Minibinder designs against Nocardia YbaB

The target was YbaB, a DNA-binding protein from Nocardia, possibly represented here by a single domain. The binder was an 81-residue, three-helix miniprotein. All structures and binding outcomes below were computed, not measured.

Target sequence: MSNEHAKRELAELLTAFDDQVKTIADIHQRRAQLTATGTACRKRVMVTVNADGTVIETRFNSDISDLDYPEIARGITEAAQKAAAEMTRKTSELMQPLQAQRARLPKLSDLIEGLPDLTERVPVAPPVSTAPPDSPERHSGTADSEMQFVDVDEIDFDGGKKGITDSGW

Starting binder sequence: NDEEIFLFLFETALIPLLKLLKKARKFRKEDPDEENKELVREAKKEARKLFRYLKEISDELPDNDRFRKILEKIEEEIKEV

Structure prediction before any mutation:
């Protein structure tokens, strides 16, 4: 490679870096505006969260007078959990272009001798339990992914099957 | 997700820039004219900027000890030029 090619390569790398930083800033700005909504009680109970998981709205879309107080309480909890799952899905989709571009690169060990592969053996965070506080599941110390299998029709909501990520990161 | 951003910038920007810096050092060693010296200075300057940015990101990561060790090796690579 001649010096002229190296100067051109440097300029291209700096331009690409500026573009990458702008893309990351755009991702942060879009994340800051994300909302996700979950429903329960045949879509009559709705909970909306922001990207931090904070509930920013709870709504009843129609008459709920046939629900008793425990049903409403469970409905709000269910809707909130669905909203959180939807937010996880939206956030994952927002990051997907970066993940895809990284996956096309050679491993770090191939790039610089002696460097460990940063992507190798990165542990996947265990799923955070959604079990109630008094649930026996929380006292076992081994209750990992079993919560994900108890009611497997979670991905088959007639009105919501598209809105929930089925993989438990 | 700060870890994904770190890995993205590290792999797409810092690593290619370090490769370029090594090539520029070879040009300077083989022909130490002012153009080759300037190329090394410019590449080294930009590598230091990107290194500082990545260090700030890594300091906020939960598993920052592993990333910190990698960045220490990178800093040594930059200094050797």
């Amino acid at each position: 490679m001649s010096n002229e090619h190296a100067k051109r390569e440097l300029a291209e790398l700096l331009t690409a870096f500026d573009d990458q930083v702008k893309t990351i800033a755009d991702i942060h700005q879009r994340r800051a505006q994300l909302t996700a909504t979950g429903t329960a009680c045949r879509k009559r109970v709705m909970v909306t969260v922001n990207a931090d998981g904070t509930v920013i709205e709870t709504r009843f879309n129609s008459d709920i007078s046939d629900l008793d107080y425990p049903e409403i309480a469970r409905g709000i909890t269910e809707a909130a959990q669905k909203a959180a799952a939807e937010m996880t899905r939206k956030t994952s989709e927002l990051m997907q272009p970066l993940q895809a571009q990284r996956a096309r690169l050679p491993k770090l060990s191939d790039l610089i001798e002696g460097l460990p592969d940063l992507t190798e053996r990165v542990p996947v965070a265990p799923p955070v339990s959604t079990a109630p506080p008094d649930s026996p599941e929380r006292h076992s110390g081994t209750a990992d992914s079993e919560m994900q299998f108890v009611d497997v029709d979670e991905i088959d909501f007639d009105g919501g099957k598209k809105g929930i990520t089925d993989s438990g990161w | 997700n700060d870890e994904e951003i770190f890995l993205f910038l590290f792999e797409t920007a810092l690593i290619p820039l370090l490769k370029l810096l090594k090539k520029a050092r070879k040009f300077r060693k083989e022909d130490p004219d002012e153009e080759n010296k300037e190329l090394v200075r410019e590449a080294k300057k930009e590598a230091r900027k990107l290194f500082r940015y990545l260090k700030e990101i890594s300091d906020e990561l939960p598993d920052n000890d592993r990333f910190r060790k990698i960045l220490e090796k990178i800093e040594e690579e930059i200094k050797e030029v």

The site comprised the target's N-terminal helix (including L10, L13, L14, F17 and I24), a later helical stretch (M95 to R102), and the leucine- and proline-rich segment from L105 to L118. Binder helix 1 made most of the starting contacts. Each design was built on and compared with the parent sequence, meaning the best one up to that point. Substitutions always refer to the binder.

1. L9Y, in helix 1, lowered computed binding. The leucine had touched target F17 and I24; the tyrosine kept I24 and reached H28 and M95 but left F17. Binder D2 also came near the like-charged target D52. Either change may have offset the new contacts, and the substitution was dropped.

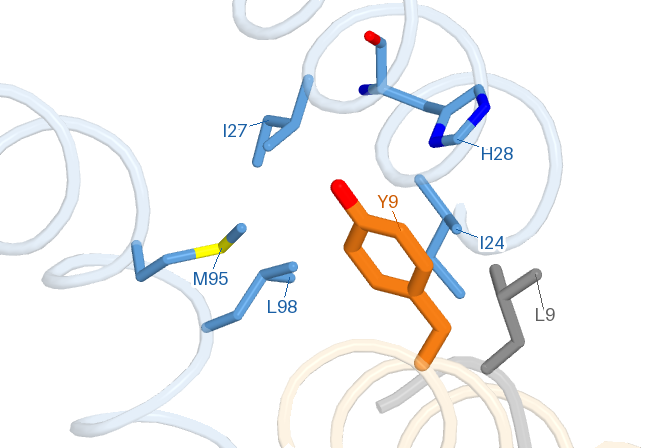
L9Y near target I24, H28 and M95, with the old side chain gray, the new one orange and target residues blue. Here and below, any dashes link polar atoms that lie close in one sampled model; the discussion ignores those that don't recur across predictions.

2. E46N, in helix 2, was predicted to be strongly deleterious. The glutamate had rested against target L14, and the variant could not be placed reliably. Asparagine is shorter and uncharged, but that one contact hardly explains so large an effect. E46 stayed.

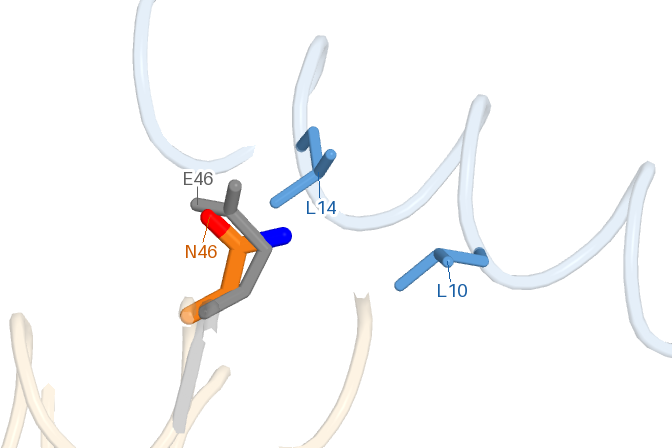
E46N beside target L10 and L14.

3. With F8A, computed binding fell sharply. The helix 1 phenylalanine had lain among target Q20, L98, Q101 and R102, and without it no dependable pose emerged. The ring probably acted as an anchor, filling a space that a methyl group could not. F8 was retained.

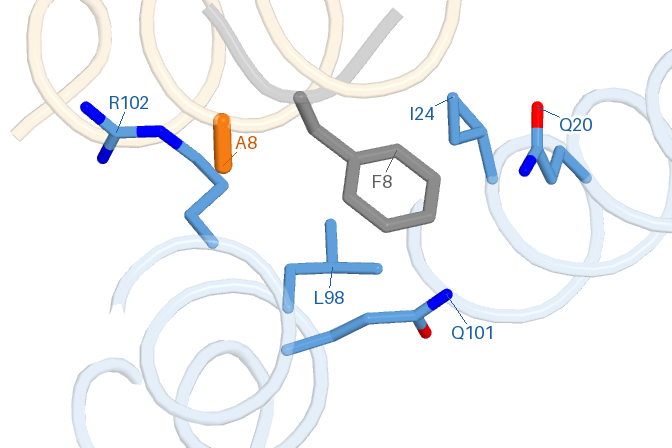
F8A among target Q20, L98, Q101 and R102.

4. K19M, in helix 1, was inferior by the score and was discarded. Methionine kept the lysine's contact with target L111 and added P106, so lost packing at this position was not the evident cause. Removal of the charge may have mattered, as may binder D2 again approaching target D52.

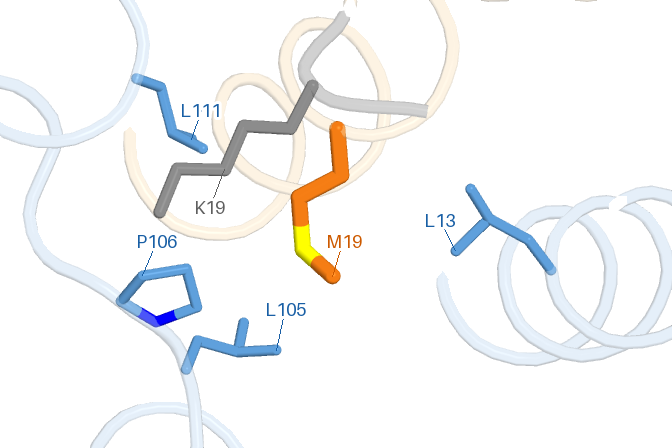
K19M near target P106 and L111.

5. Combining F8A, L17I and K73I sent computed binding down, and the parent sequence stood. Binder L17 had only grazed target L10 and L13, while K73, in helix 3, had met target L115. The new pose was too uncertain to read. Loss of the F8 ring was the likeliest cause, given design 3.

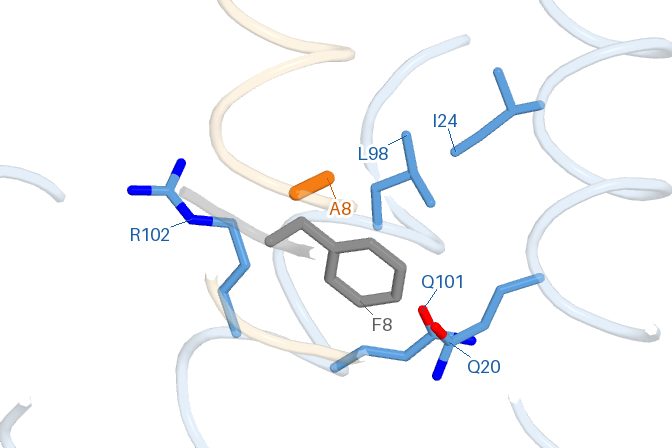
F8A with target Q20, I24, L98 and R102.

6. I15V, in helix 1, was predicted to be beneficial and became the parent sequence. Isoleucine had contacted target L108, L111 and I112; in a shifted pose, valine met P106 instead. Binder T12 gained target F17, and binder D2 formed a hydrogen bond to target H28. Removing one carbon may have let the helix settle more favorably.

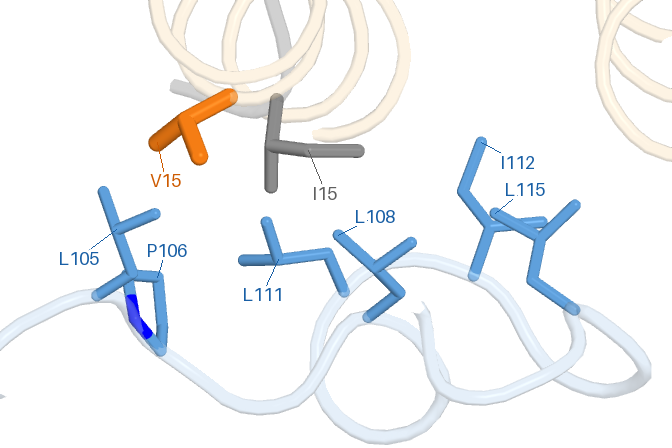
I15V among target P106, L108, L111 and I112.

7. Computed binding went down with K22A, E35Q and N36K, and none was kept. Alanine gave up a marginal contact with target D110 and L111. In helix 2, Q35 preserved a hydrogen bond to target N3, whereas K36 lost one. Removing an acid and adding a lysine near target K7 may have been unfavorable, though no substitution was isolated.

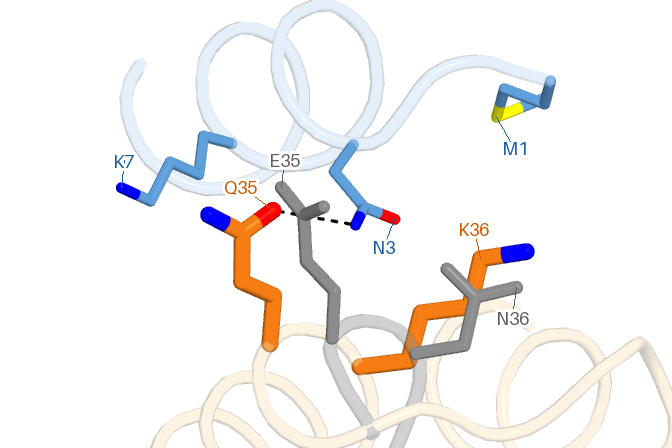
E35Q and N36K near target N3 and K7.

8. N1S, F27V and N64K together were far inferior by the score and were rejected. Neither loop position, 1 or 64, held a steady target contact afterward. At position 27 in helix 1, valine touched target M1 where phenylalanine had touched A6. The pose moved, and binder T12 lost target F17 and I24. The smaller side chain at 27 was a plausible but unproven cause.

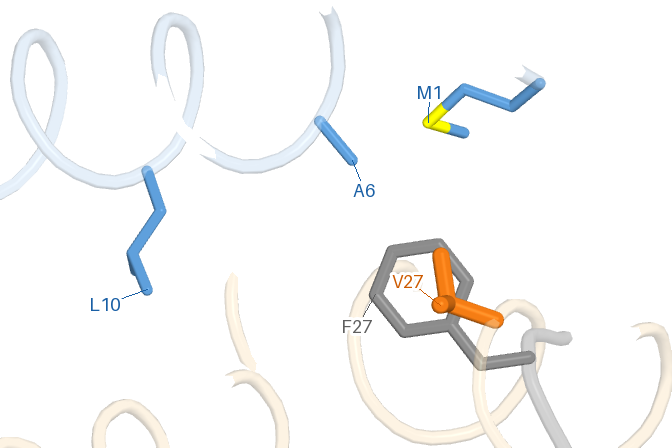
F27V near target M1, A6 and L10.

9. Introducing E35Y, R66Y and K73Y cut computed binding substantially, so the parent sequence remained. Y35 traded a hydrogen bond with target N3 for contact with K7. In helix 3, Y66 kept target L118 but lost P116 and E120, and Y73 moved from target L115 to I112. Three bulky rings may have forced the accompanying shift in pose.

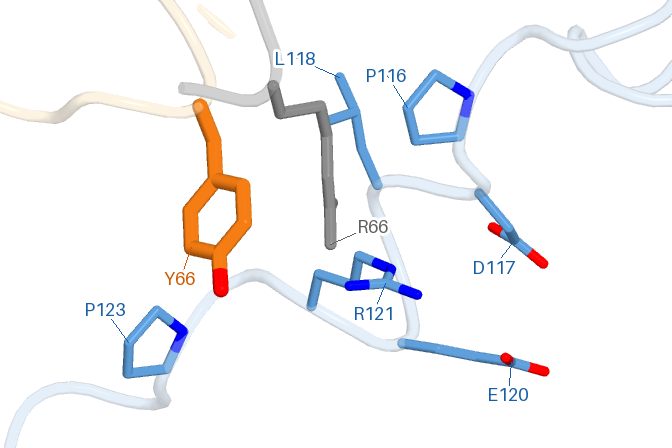
R66Y near target P116, L118 and E120.

10. V15L, L21Q and I70Y were predicted to be highly deleterious and were not adopted. The original residues had made nonpolar contacts: V15 with target P106, L21 with target I112, and I70 with target L115, P116 and L118. No credible pose remained. Added bulk at 15 or 70, or polarity at 21, could each have disturbed this hydrophobic patch.

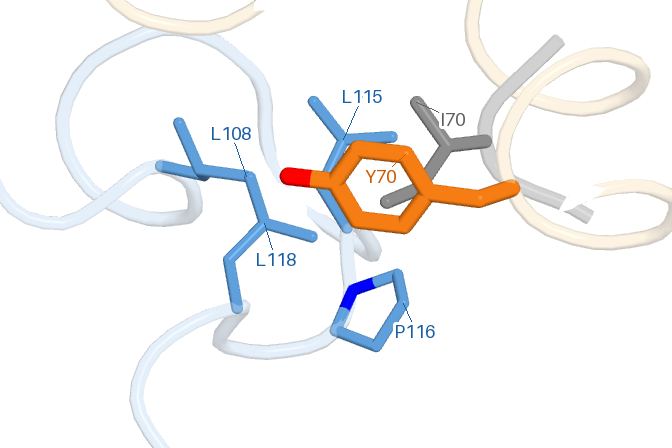
I70Y beside target L115, P116 and L118.

11. N1S, L9Y and K73I raised computed binding, giving a new parent sequence. S1 made no lasting contact, and I73 lay against target L115 as the lysine had. L9 had touched only target I24; in a shifted pose, Y9 added M95, L98 and a hydrogen bond to H28. Since L9Y alone had been unfavorable, its value may have depended on V15 or the accompanying substitutions. Binder D2 approached target D52 here too, so that proximity did not preclude a gain.

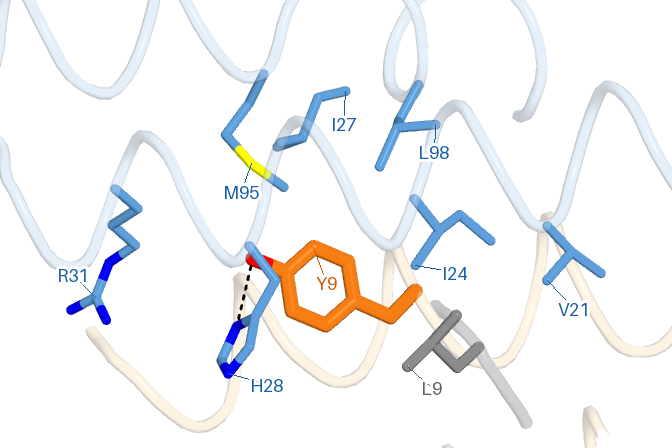
L9Y among target I24, H28, M95 and L98.

12. A large drop in computed binding followed A24K, R66M and E77L, which were set aside. Binder A24 had brushed target L10, while R66 and E77 in helix 3 had contacted target L118 and I112, respectively. The variant had no trustworthy pose. A long, charged lysine may have fitted poorly beside target L10, but the substitutions could not be separated.

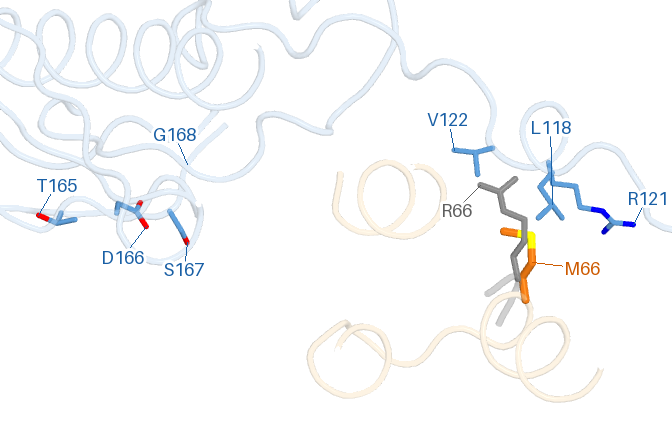
R66M near target L118, R121 and V122.

13. E4G, L18K and F27M, all in helix 1, were predicted to be neutral and were not carried forward. Position 4 had no steady contact before or after. K18 lost the leucine's contact with target I112 but stayed against L111 and hydrogen-bonded to its backbone. M27 retained target A6, K7 and L10, suggesting that a long nonpolar chain could replace the ring.

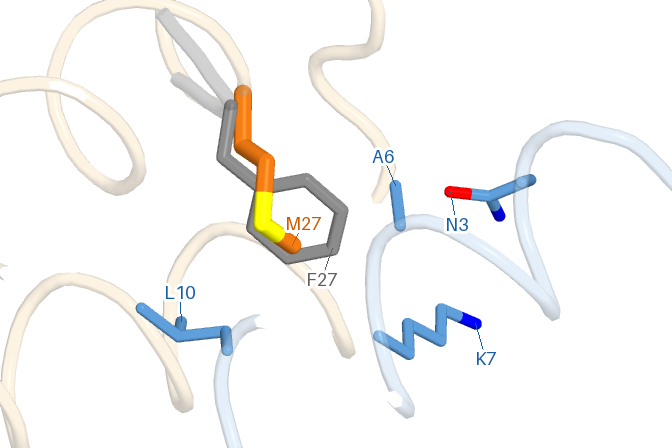
F27M beside target A6, K7 and L10.

14. I70R, in helix 3, was markedly inferior by the score. Arginine still reached target L115 and L118 but lost P116, and binder F6 and E60 both lost target H28. A charged side chain probably suited this nonpolar segment poorly compared with the compact isoleucine, which was kept.

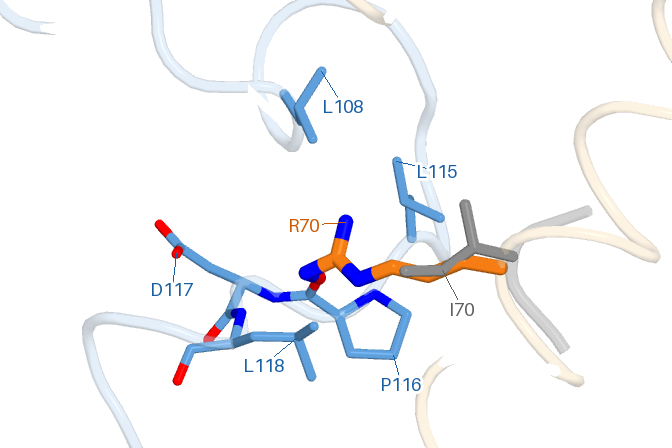
I70R against target L115, P116 and L118.

15. Computed binding went up with D2N, P16A and F67Y, and all three entered the parent sequence. N2 exchanged a salt bridge with target R31 for hydrogen bonds to H28 and R31, and removed the like-charge pairing with D52. A16 sat against target F17, which proline had only skimmed; alanine also favors a regular helix. Y67 reached target L118, whereas the phenylalanine had made no steady contact. The pose shifted and binder Y9 lost target H28. No single substitution could be credited.

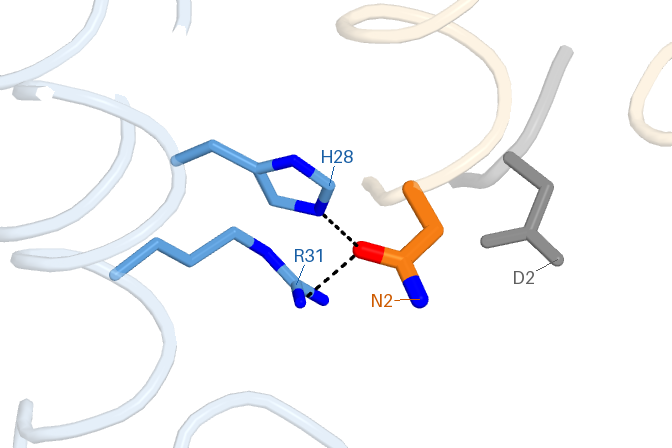
D2N beside target H28 and R31.

16. T12V, K23M and R66L left computed binding about level and were not retained. V12 added target I24 to the threonine's F17 and Q20. M23 gained target L10 but gave up a salt bridge with E9. L66 gained target R121 but lost a hydrogen bond to the L118 backbone. Extra packing may have balanced the lost polar interactions.

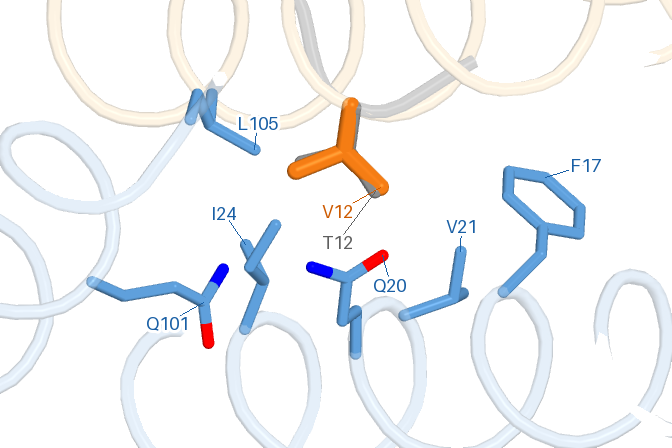
T12V among target F17, Q20 and I24.

17. R66L alone was also predicted to be neutral, and R66 stayed. Leucine preserved the contacts with target P116 and L118 and added R121. The arginine's hydrogen bond to the target backbone therefore appeared dispensable when packing was maintained.

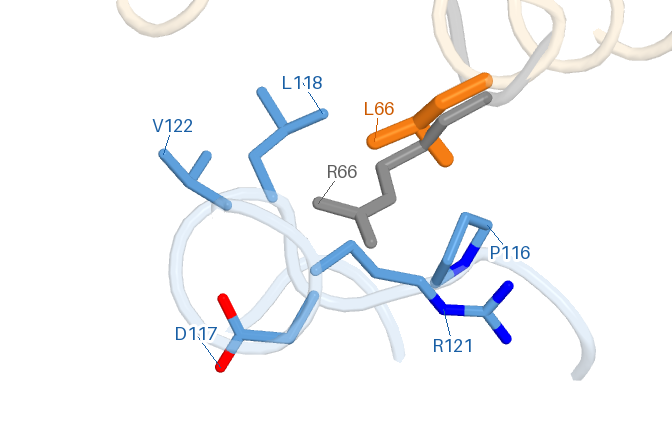
R66L near target P116, L118 and R121.

18. F6Y, K23M and K69E produced essentially no change in computed binding, leaving the parent sequence in place. Y6 met target H28 as phenylalanine had, and E69 came only lightly against target P116, where lysine had made no stable contact. M23 again swapped the salt bridge with target E9 for contact with L10, apparently an even trade.

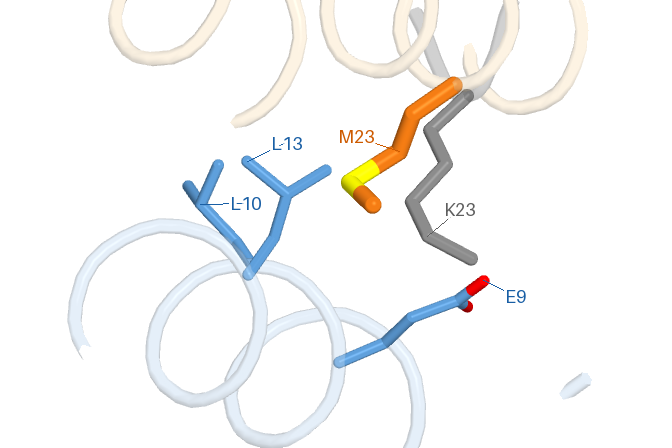
K23M beside target E9, L10 and L13.

The best design overall was design 15, carrying N1S, D2N, L9Y, I15V, P16A, F67Y and K73I. Its computed binding was far above that of the starting binder, and its interface was modelled with confidence.

Final binder sequence: SNEEIFLFYFETALVALLKLLKKARKFRKEDPDEENKELVREAKKEARKLFRYLKEISDELPDNDRYRKILEIIEEEIKEV

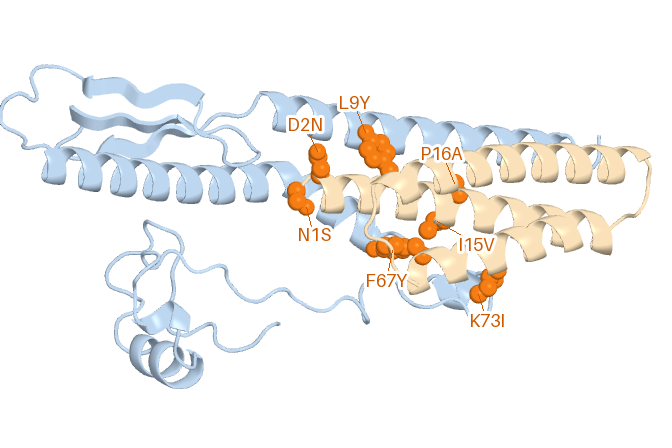
The final complex, with the target pale blue, the binder pale orange and side chains that differ from the start as orange spheres.

Overall, the predictions favored a largely nonpolar helix 1 lying between the target's helices, with helix 3 covering target L115 to L118. The single substitutions supported a large aromatic at binder position 8, against target L98 and R102; valine over isoleucine at 15, near target P106; and a compact hydrophobe at 70, against target P116 and L118. They also favored keeping binder E46 and K19, for less clear reasons.

Supported only in combination were a neutral hydrogen-bonding residue at binder position 2, facing target H28 and R31; tyrosine at 9, by target I24; alanine at 16, by target F17; and tyrosine at 67 and isoleucine at 73, by target L118 and L115. Position 66 accepted arginine or leucine, and 23 appeared to accept lysine or methionine. The predictions argued against shrinking F8, placing arginine at 70, and assuming that more contacts alone would improve binding.